The nanobody in this design run covers a surface of two characters: an acidic helix, rich in aspartate and glutamate, and a neighboring cysteine-rich loop with mostly small, uncharged side chains. Both belong to the target, a 2Fe-2S ferredoxin-type domain-containing protein.

Target sequence: MATIYVTDRDGTEHQIDGTVGQSLMEALRELDYGVEALCGGMCSCATCHVFIESEWYTGLTPPQDDELELLEETESYQVSHSRLSCQVEFAAALAGIRLTIAPEE

Starting nanobody: QVQLVESGGGLVQPGGSLRLSCAASGFTISKYWMYWVRQAPGKGPEWLSHMTRRRGYTKYTDSVKGRFTISRDNAKNTLYLQMNSLKPDDTAVYYCVAINIRRPEDSYWGQGTQVTVSS

The two are predicted to dock like this:
């Protein structure tokens, strides 16, 4: 378990615990204010879209071509911030990561 | 009425090949992200492959990479899965899924086609 800082769609920051070895999506989908993750993490929908704070974004493995195509099709896409949370493994090195839940599409 | 219909399943010996088809009606498959998912007896569903709608990028799970090939024929509104070098572990019901990335609740599933690999 390690800390994640999540800003909801109303702008309120929350501190939650994530399980190392699972995706960020799995921690976020349990929250009332979190991601819907309707496709279950198969890199198939925008409902797990988050904005990663720039300090943390640059340390992540870059999105693969399929993730990038999906993100580019969203209205809220932000270069260098947008990720699908199902494609980000929560590793111990990401303890304290900061992210914002993207608007609904 | 929207429908996805899988076909091409059957009984095949290990090492054999099958080509699955997924014919879509009521919508245009090129406007959707298309997926193949399988479910073996007593197991949860396993994502196998997908194709992105616009650029056609493909991705495969490790267990099928190099053996299975996803493709589509937009003129026939049909998705394909070419399965080569089949193994007993590939035995499952195979589903075709069309995902609406903006409105996933509008995603469509086929009824599935059985693939059985045994000697």

Residues are numbered sequentially along each chain, not by an antibody scheme. Every structure and every change in binding described here comes from calculation rather than experiment. Each step mutates the working design, the best one so far.

## Step 1: Y57F and N100D

Q: What do Y57F in CDR2 and N100D in CDR3 do?

A: Predicted binding is about the same, so the starting sequence remains the working design. Phe57 rests against the target's Asp65 as the tyrosine does, suggesting that the hydroxyl is dispensable. Neither asparagine nor aspartate at position 100 keeps in touch with the target.

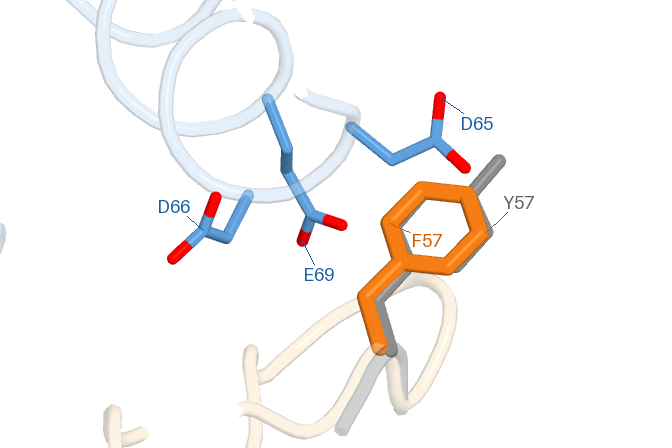
Y57F near target Asp65, Asp66 and Glu69, with the old side chain gray, the new one orange and target residues blue. The close-ups each come from a single predicted structure, whose polar contacts are dashed; the text counts only contacts that most of the models share.

## Step 2: R55I and I99T

Q: How does R55I in CDR2 fare alongside I99T in CDR3?

A: The pair is expected to hurt and is dropped. Arg55 lies against target Glu69 and forms a salt bridge with Glu72, while the binder's Ile99 only grazes target Ser44. The mutant cannot be placed reliably, so its contacts offer no explanation.

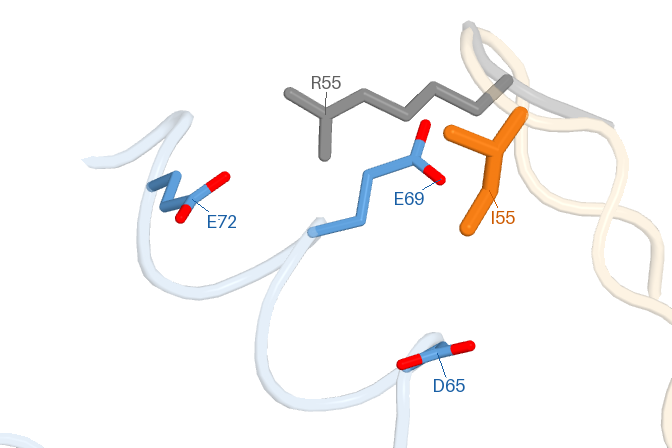
R55I with target Asp65, Glu69 and Glu72.

## Step 3: T52N and R102H

Q: What follows from T52N in CDR2 and R102H in CDR3?

A: The calculation disfavors them, and neither is kept. Thr52 hydrogen-bonds to target Glu69, and Arg102 pairs with target Glu75. The new arrangement is uncertain, but a shorter, mostly neutral histidine may replace that salt bridge poorly.

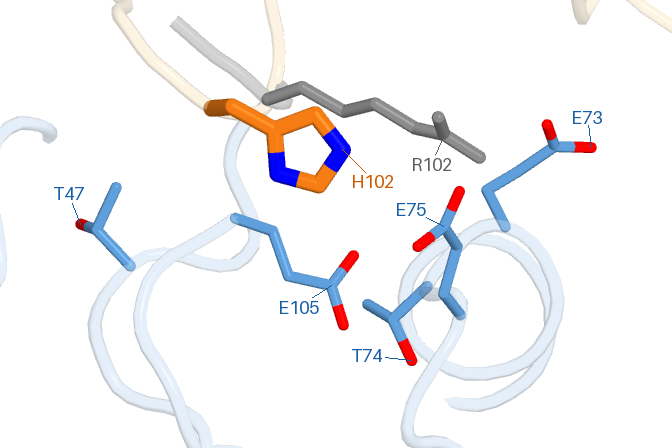
R102H with target Glu73, Glu75 and Glu105 among its neighbors.

## Step 4: R53T and R102Y

Q: And R53T in CDR2 with R102Y?

A: This is a poorer predicted binder, also set aside. Arg53 and Arg102 form salt bridges with target Glu73 and Glu75, respectively. No dependable complex emerges, though removing positive charge opposite these glutamates is a plausible cost.

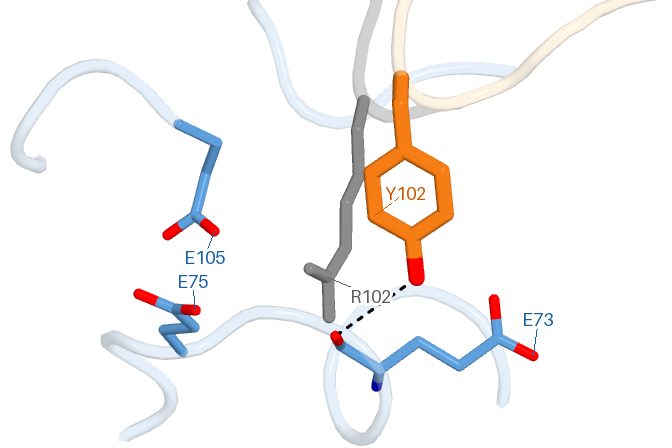
R102Y with target Glu73, Glu75 and Glu105.

## Step 5: T52I and R53E

Q: What happens when CDR2 takes both T52I and R53E?

A: The variant underperforms in silico and is discarded. Isoleucine lacks the hydroxyl that Thr52 offers target Glu69, and the binder's new Glu53 would face a like charge in target Glu73. Either could matter, but the mutant's geometry is unresolved.

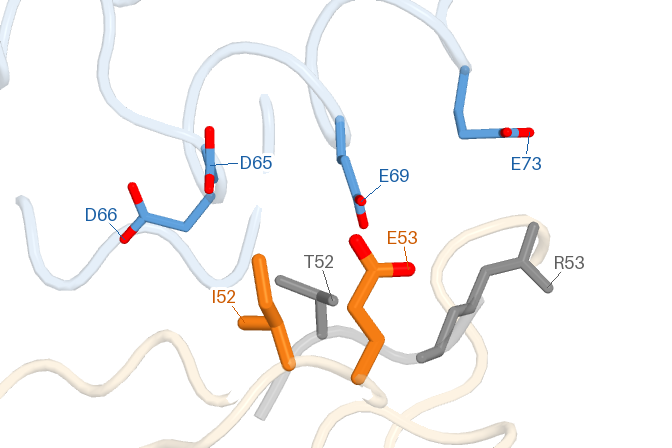
T52I and R53E with target Asp65, Asp66, Glu69 and Glu73.

## Step 6: Y35F and R53F

Q: How does the design respond to Y35F in CDR1 plus R53F?

A: The change is computed to be unfavorable and is not adopted. Tyr35 hydrogen-bonds to the backbone of target Cys43, and Arg53 pairs with target Glu73. A phenylalanine side chain can do neither, a possible explanation in the absence of a trustworthy structure.

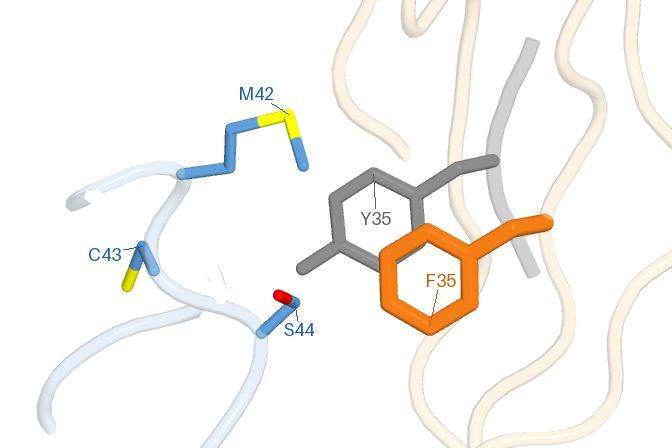
Y35F with target Met42, Cys43 and Ser44.

## Step 7: Y35F and Y57G

Q: What if Y35F comes with Y57G instead?

A: This pair is also expected to hurt, and the working design stands. Position 35 again loses its hydroxyl, while glycine removes the ring that covers target Asp65. With the binder's placement unclear, the two losses cannot be weighed separately.

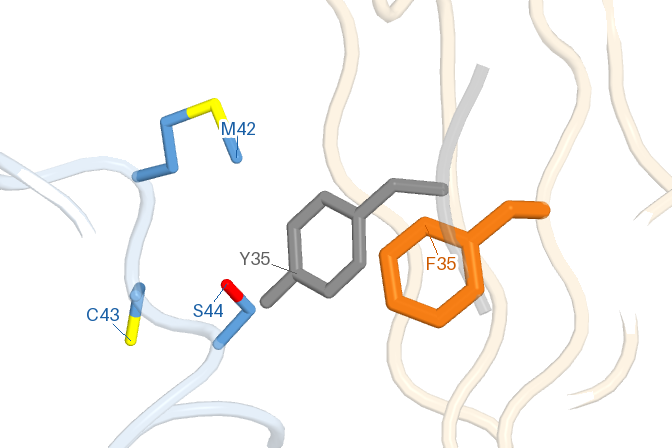
Y35F beside the target's Met42, Cys43 and Ser44.

## Step 8: H50Y and R54G

Q: What comes of H50Y and R54G, both in CDR2?

A: They are disfavored by the calculation and left behind. His50 hydrogen-bonds to target Asp66, while Arg54 forms salt bridges with target Glu72 and Glu73. Tyrosine may crowd its site and glycine may loosen the loop, though no firm model confirms either idea.

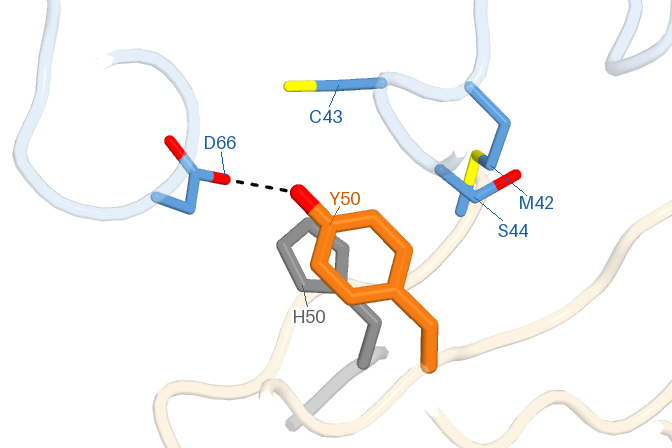
H50Y with target Met42, Cys43, Ser44 and Asp66.

## Step 9: H50F and P104M

Q: How about H50F with P104M in CDR3?

A: The result is a poorer predicted binder and is not kept. Phenylalanine cannot reproduce the hydrogen bond from His50 to target Asp66. Pro104 nestles against target Leu38, Cys45 and Thr47, where a flexible methionine might fit less well. The new contacts are uncertain.

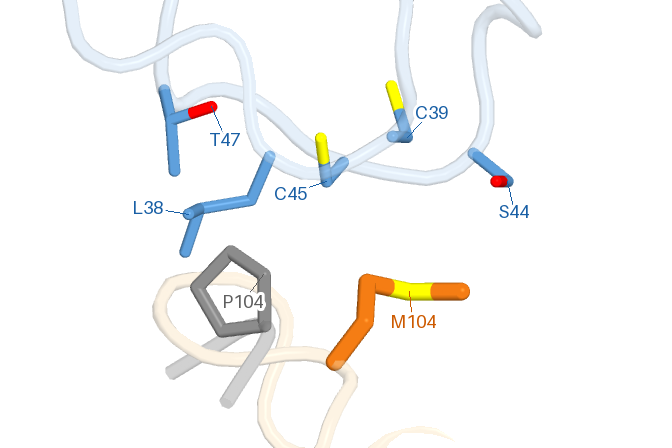
P104M with target Leu38, Cys39, Ser44, Cys45 and Thr47.

## Step 10: T52D and R102Q

Q: What is the effect of T52D with R102Q?

A: The pair is computed to be strongly unfavorable and is rejected. Thr52 sits against target Asp66 and Glu69, so aspartate would put an acid among acids. Glutamine also lacks the charge that Arg102 presents to target Glu75. Electrostatics is a likely cause, although no reliable binding mode appears.

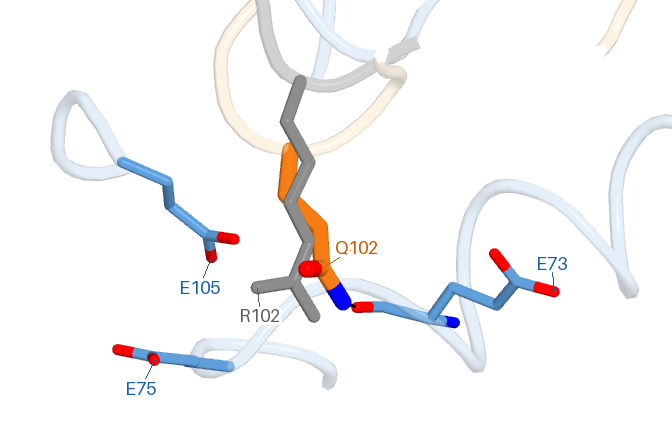
R102Q with target Glu73, Glu75 and Glu105.

## Step 11: R55Y and I101V

Q: Where do R55Y in CDR2 and I101V in CDR3 lead?

A: They are expected to help, and both enter the working design. Tyr55 preserves the packing and backbone hydrogen bond with target Glu69, although both it and the binder's Arg54 now lack a salt bridge to target Glu72. Val101 retains the backbone pairing with target Ala46 and contact with Leu70, trading Glu73 for Ser44 and Cys45. The smaller side chain may suit the target's loop, but neither mutation is tested alone.

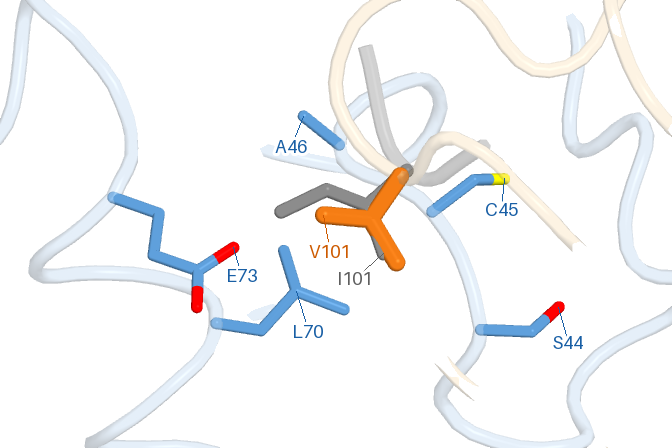
I101V with target Ser44, Cys45, Ala46, Leu70 and Glu73.

## Step 12: R53K and Y55N

Q: What do R53K and Y55N do to this new working design?

A: They underperform in silico and are dropped. Lys53 keeps the salt bridge to target Glu73, and Asn55 adds a hydrogen bond to target Glu69, but each loses its predecessor's packing. The binder's Arg102 and Pro104 also lose packing against target Glu75 and Leu38. A looser fit seems to outweigh the polar gains, which include Arg54 rejoining target Glu72.

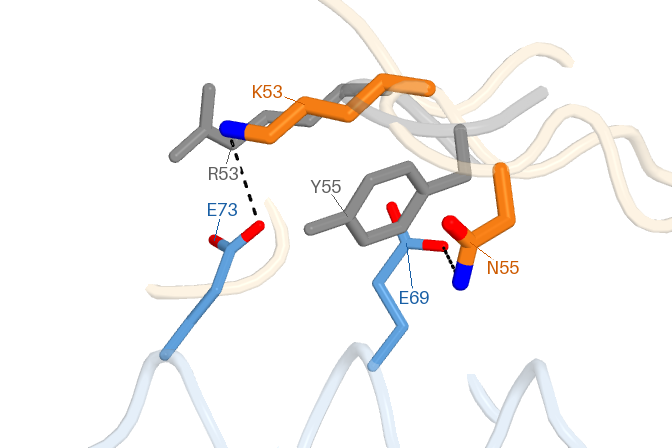
R53K and Y55N with target Glu69 and Glu73.

## Step 13: Y55H and I99R

Q: How does Y55H fare with I99R?

A: The calculation is indifferent, so neither is retained. His55 keeps tyrosine's contacts with target Glu69 and adds a hydrogen bond. Arg99 hydrogen-bonds to target Ser44, which isoleucine merely brushes, and the binder's Tyr35 switches from the backbone of target Cys43 to that of Ser44. The added bonds bring no evident net gain.

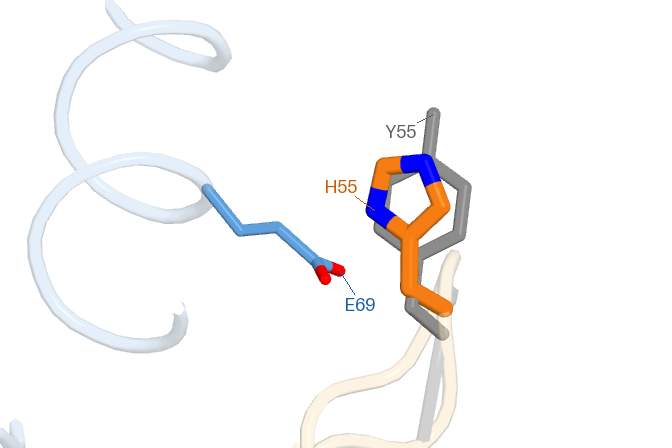
Y55H with target Glu69.

## Step 14: H50F and R53K

Q: What happens when H50F and R53K are combined?

A: They give a far poorer predicted binder, which is discarded. His50 hydrogen-bonds to target Asp66, and Arg53 both lies against and pairs with target Glu73. The mutant's orientation is unsettled, but leaving that aspartate beside a nonpolar ring could be costly, and lysine may pack less well.

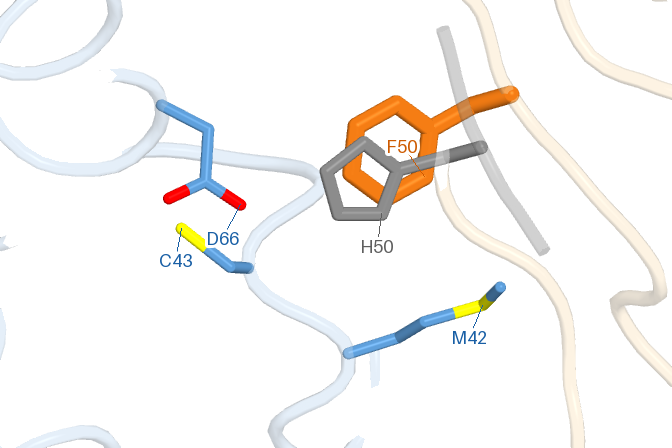
H50F with target Met42, Cys43 and Asp66.

## Step 15: Y55E and V101L

Q: And Y55E together with V101L?

A: These are expected to hurt greatly and go no further. Glutamate would put negative charge where Tyr55 touches target Glu69. Leucine may fit awkwardly where Val101 meets target Ser44, Cys45 and Leu70. Both are inferences, since the complex cannot be modelled with confidence.

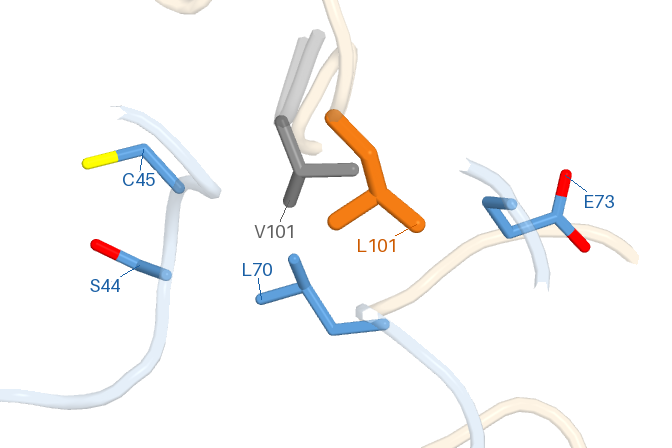
V101L with target Ser44, Cys45, Leu70 and Glu73.

## Step 16: K59R and I99R

Q: What results from K59R in CDR2 with I99R?

A: The calculation favors the pair, and both are carried forward. Arg59 keeps lysine's hydrogen bond to target Gln64 and salt bridge with Asp66, while also touching Cys43 and hydrogen-bonding to Gln87. The binder's Arg99 and Tyr35 engage target Ser44 as in step 13. That step's neutral outcome hints that the broad guanidinium group at 59 matters, without isolating it.

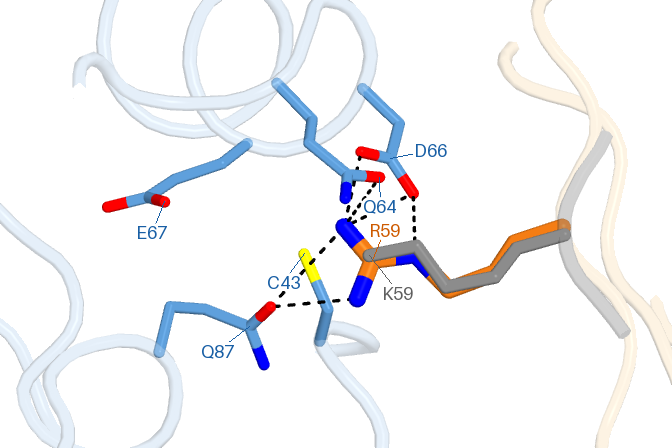
K59R with target Cys43, Gln64, Asp66, Glu67 and Gln87.

## Step 17: T28S and Y35Q

Q: What do T28S and Y35Q, both in CDR1, bring?

A: The variant outperforms the working design in silico by a wide margin and replaces it. Position 28 has no lasting target contact before or after. Gln35 hydrogen-bonds to target Ser44, replacing tyrosine's packing and backbone bond there. The binder's His50 gains a hydrogen bond to that serine as Arg99 loses its own. This rearranged polar network is the likelier cause, though T28S may contribute.

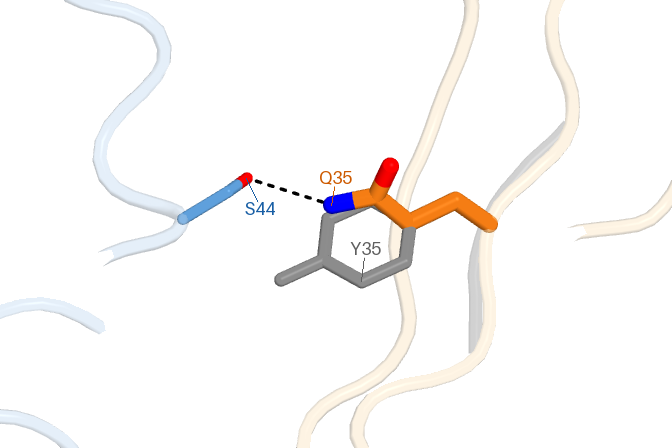
Y35Q with target Ser44.

## The resulting design

The best design carries T28S, Y35Q, R55Y, K59R, I99R and I101V, and is a far better predicted binder than the start.

Final sequence: QVQLVESGGGLVQPGGSLRLSCAASGFSISKYWMQWVRQAPGKGPEWLSHMTRRYGYTRYTDSVKGRFTISRDNAKNTLYLQMNSLKPDDTAVYYCVARNVRRPEDSYWGQGTQVTVSS

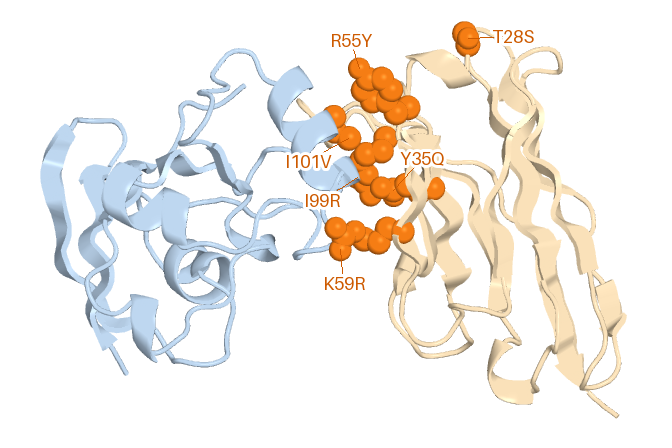
The final complex, with the target pale blue, the binder pale orange and side chains that differ from the start as orange spheres.

## What this target wants

Along the acidic helix, the predictions favor positive charge and hydrogen bonding combined with close packing. The binder's Arg53 and Arg59 pair with target Glu73 and Asp66, while its Arg102 reaches target Glu75 and Glu105 beyond the helix. Binder His50 and Thr52 supply polar partners, and Trp33, Tyr55 and Tyr57 lay rings against the helix. Salt bridges to target Glu72 appear dispensable.

At the cysteine-rich loop, they favor a compact fit: binder Gln35 and His50 bonding to target Ser44, small nonpolar Val101 and Pro104 alongside, and framework Trp47 against target Met42.

They disfavor designs with acids at binder positions 52, 53 or 55, phenylalanine at 35 or 50, or replacements for Arg53 or Arg102. Because every mutation comes paired with another, these preferences for single positions remain inferences.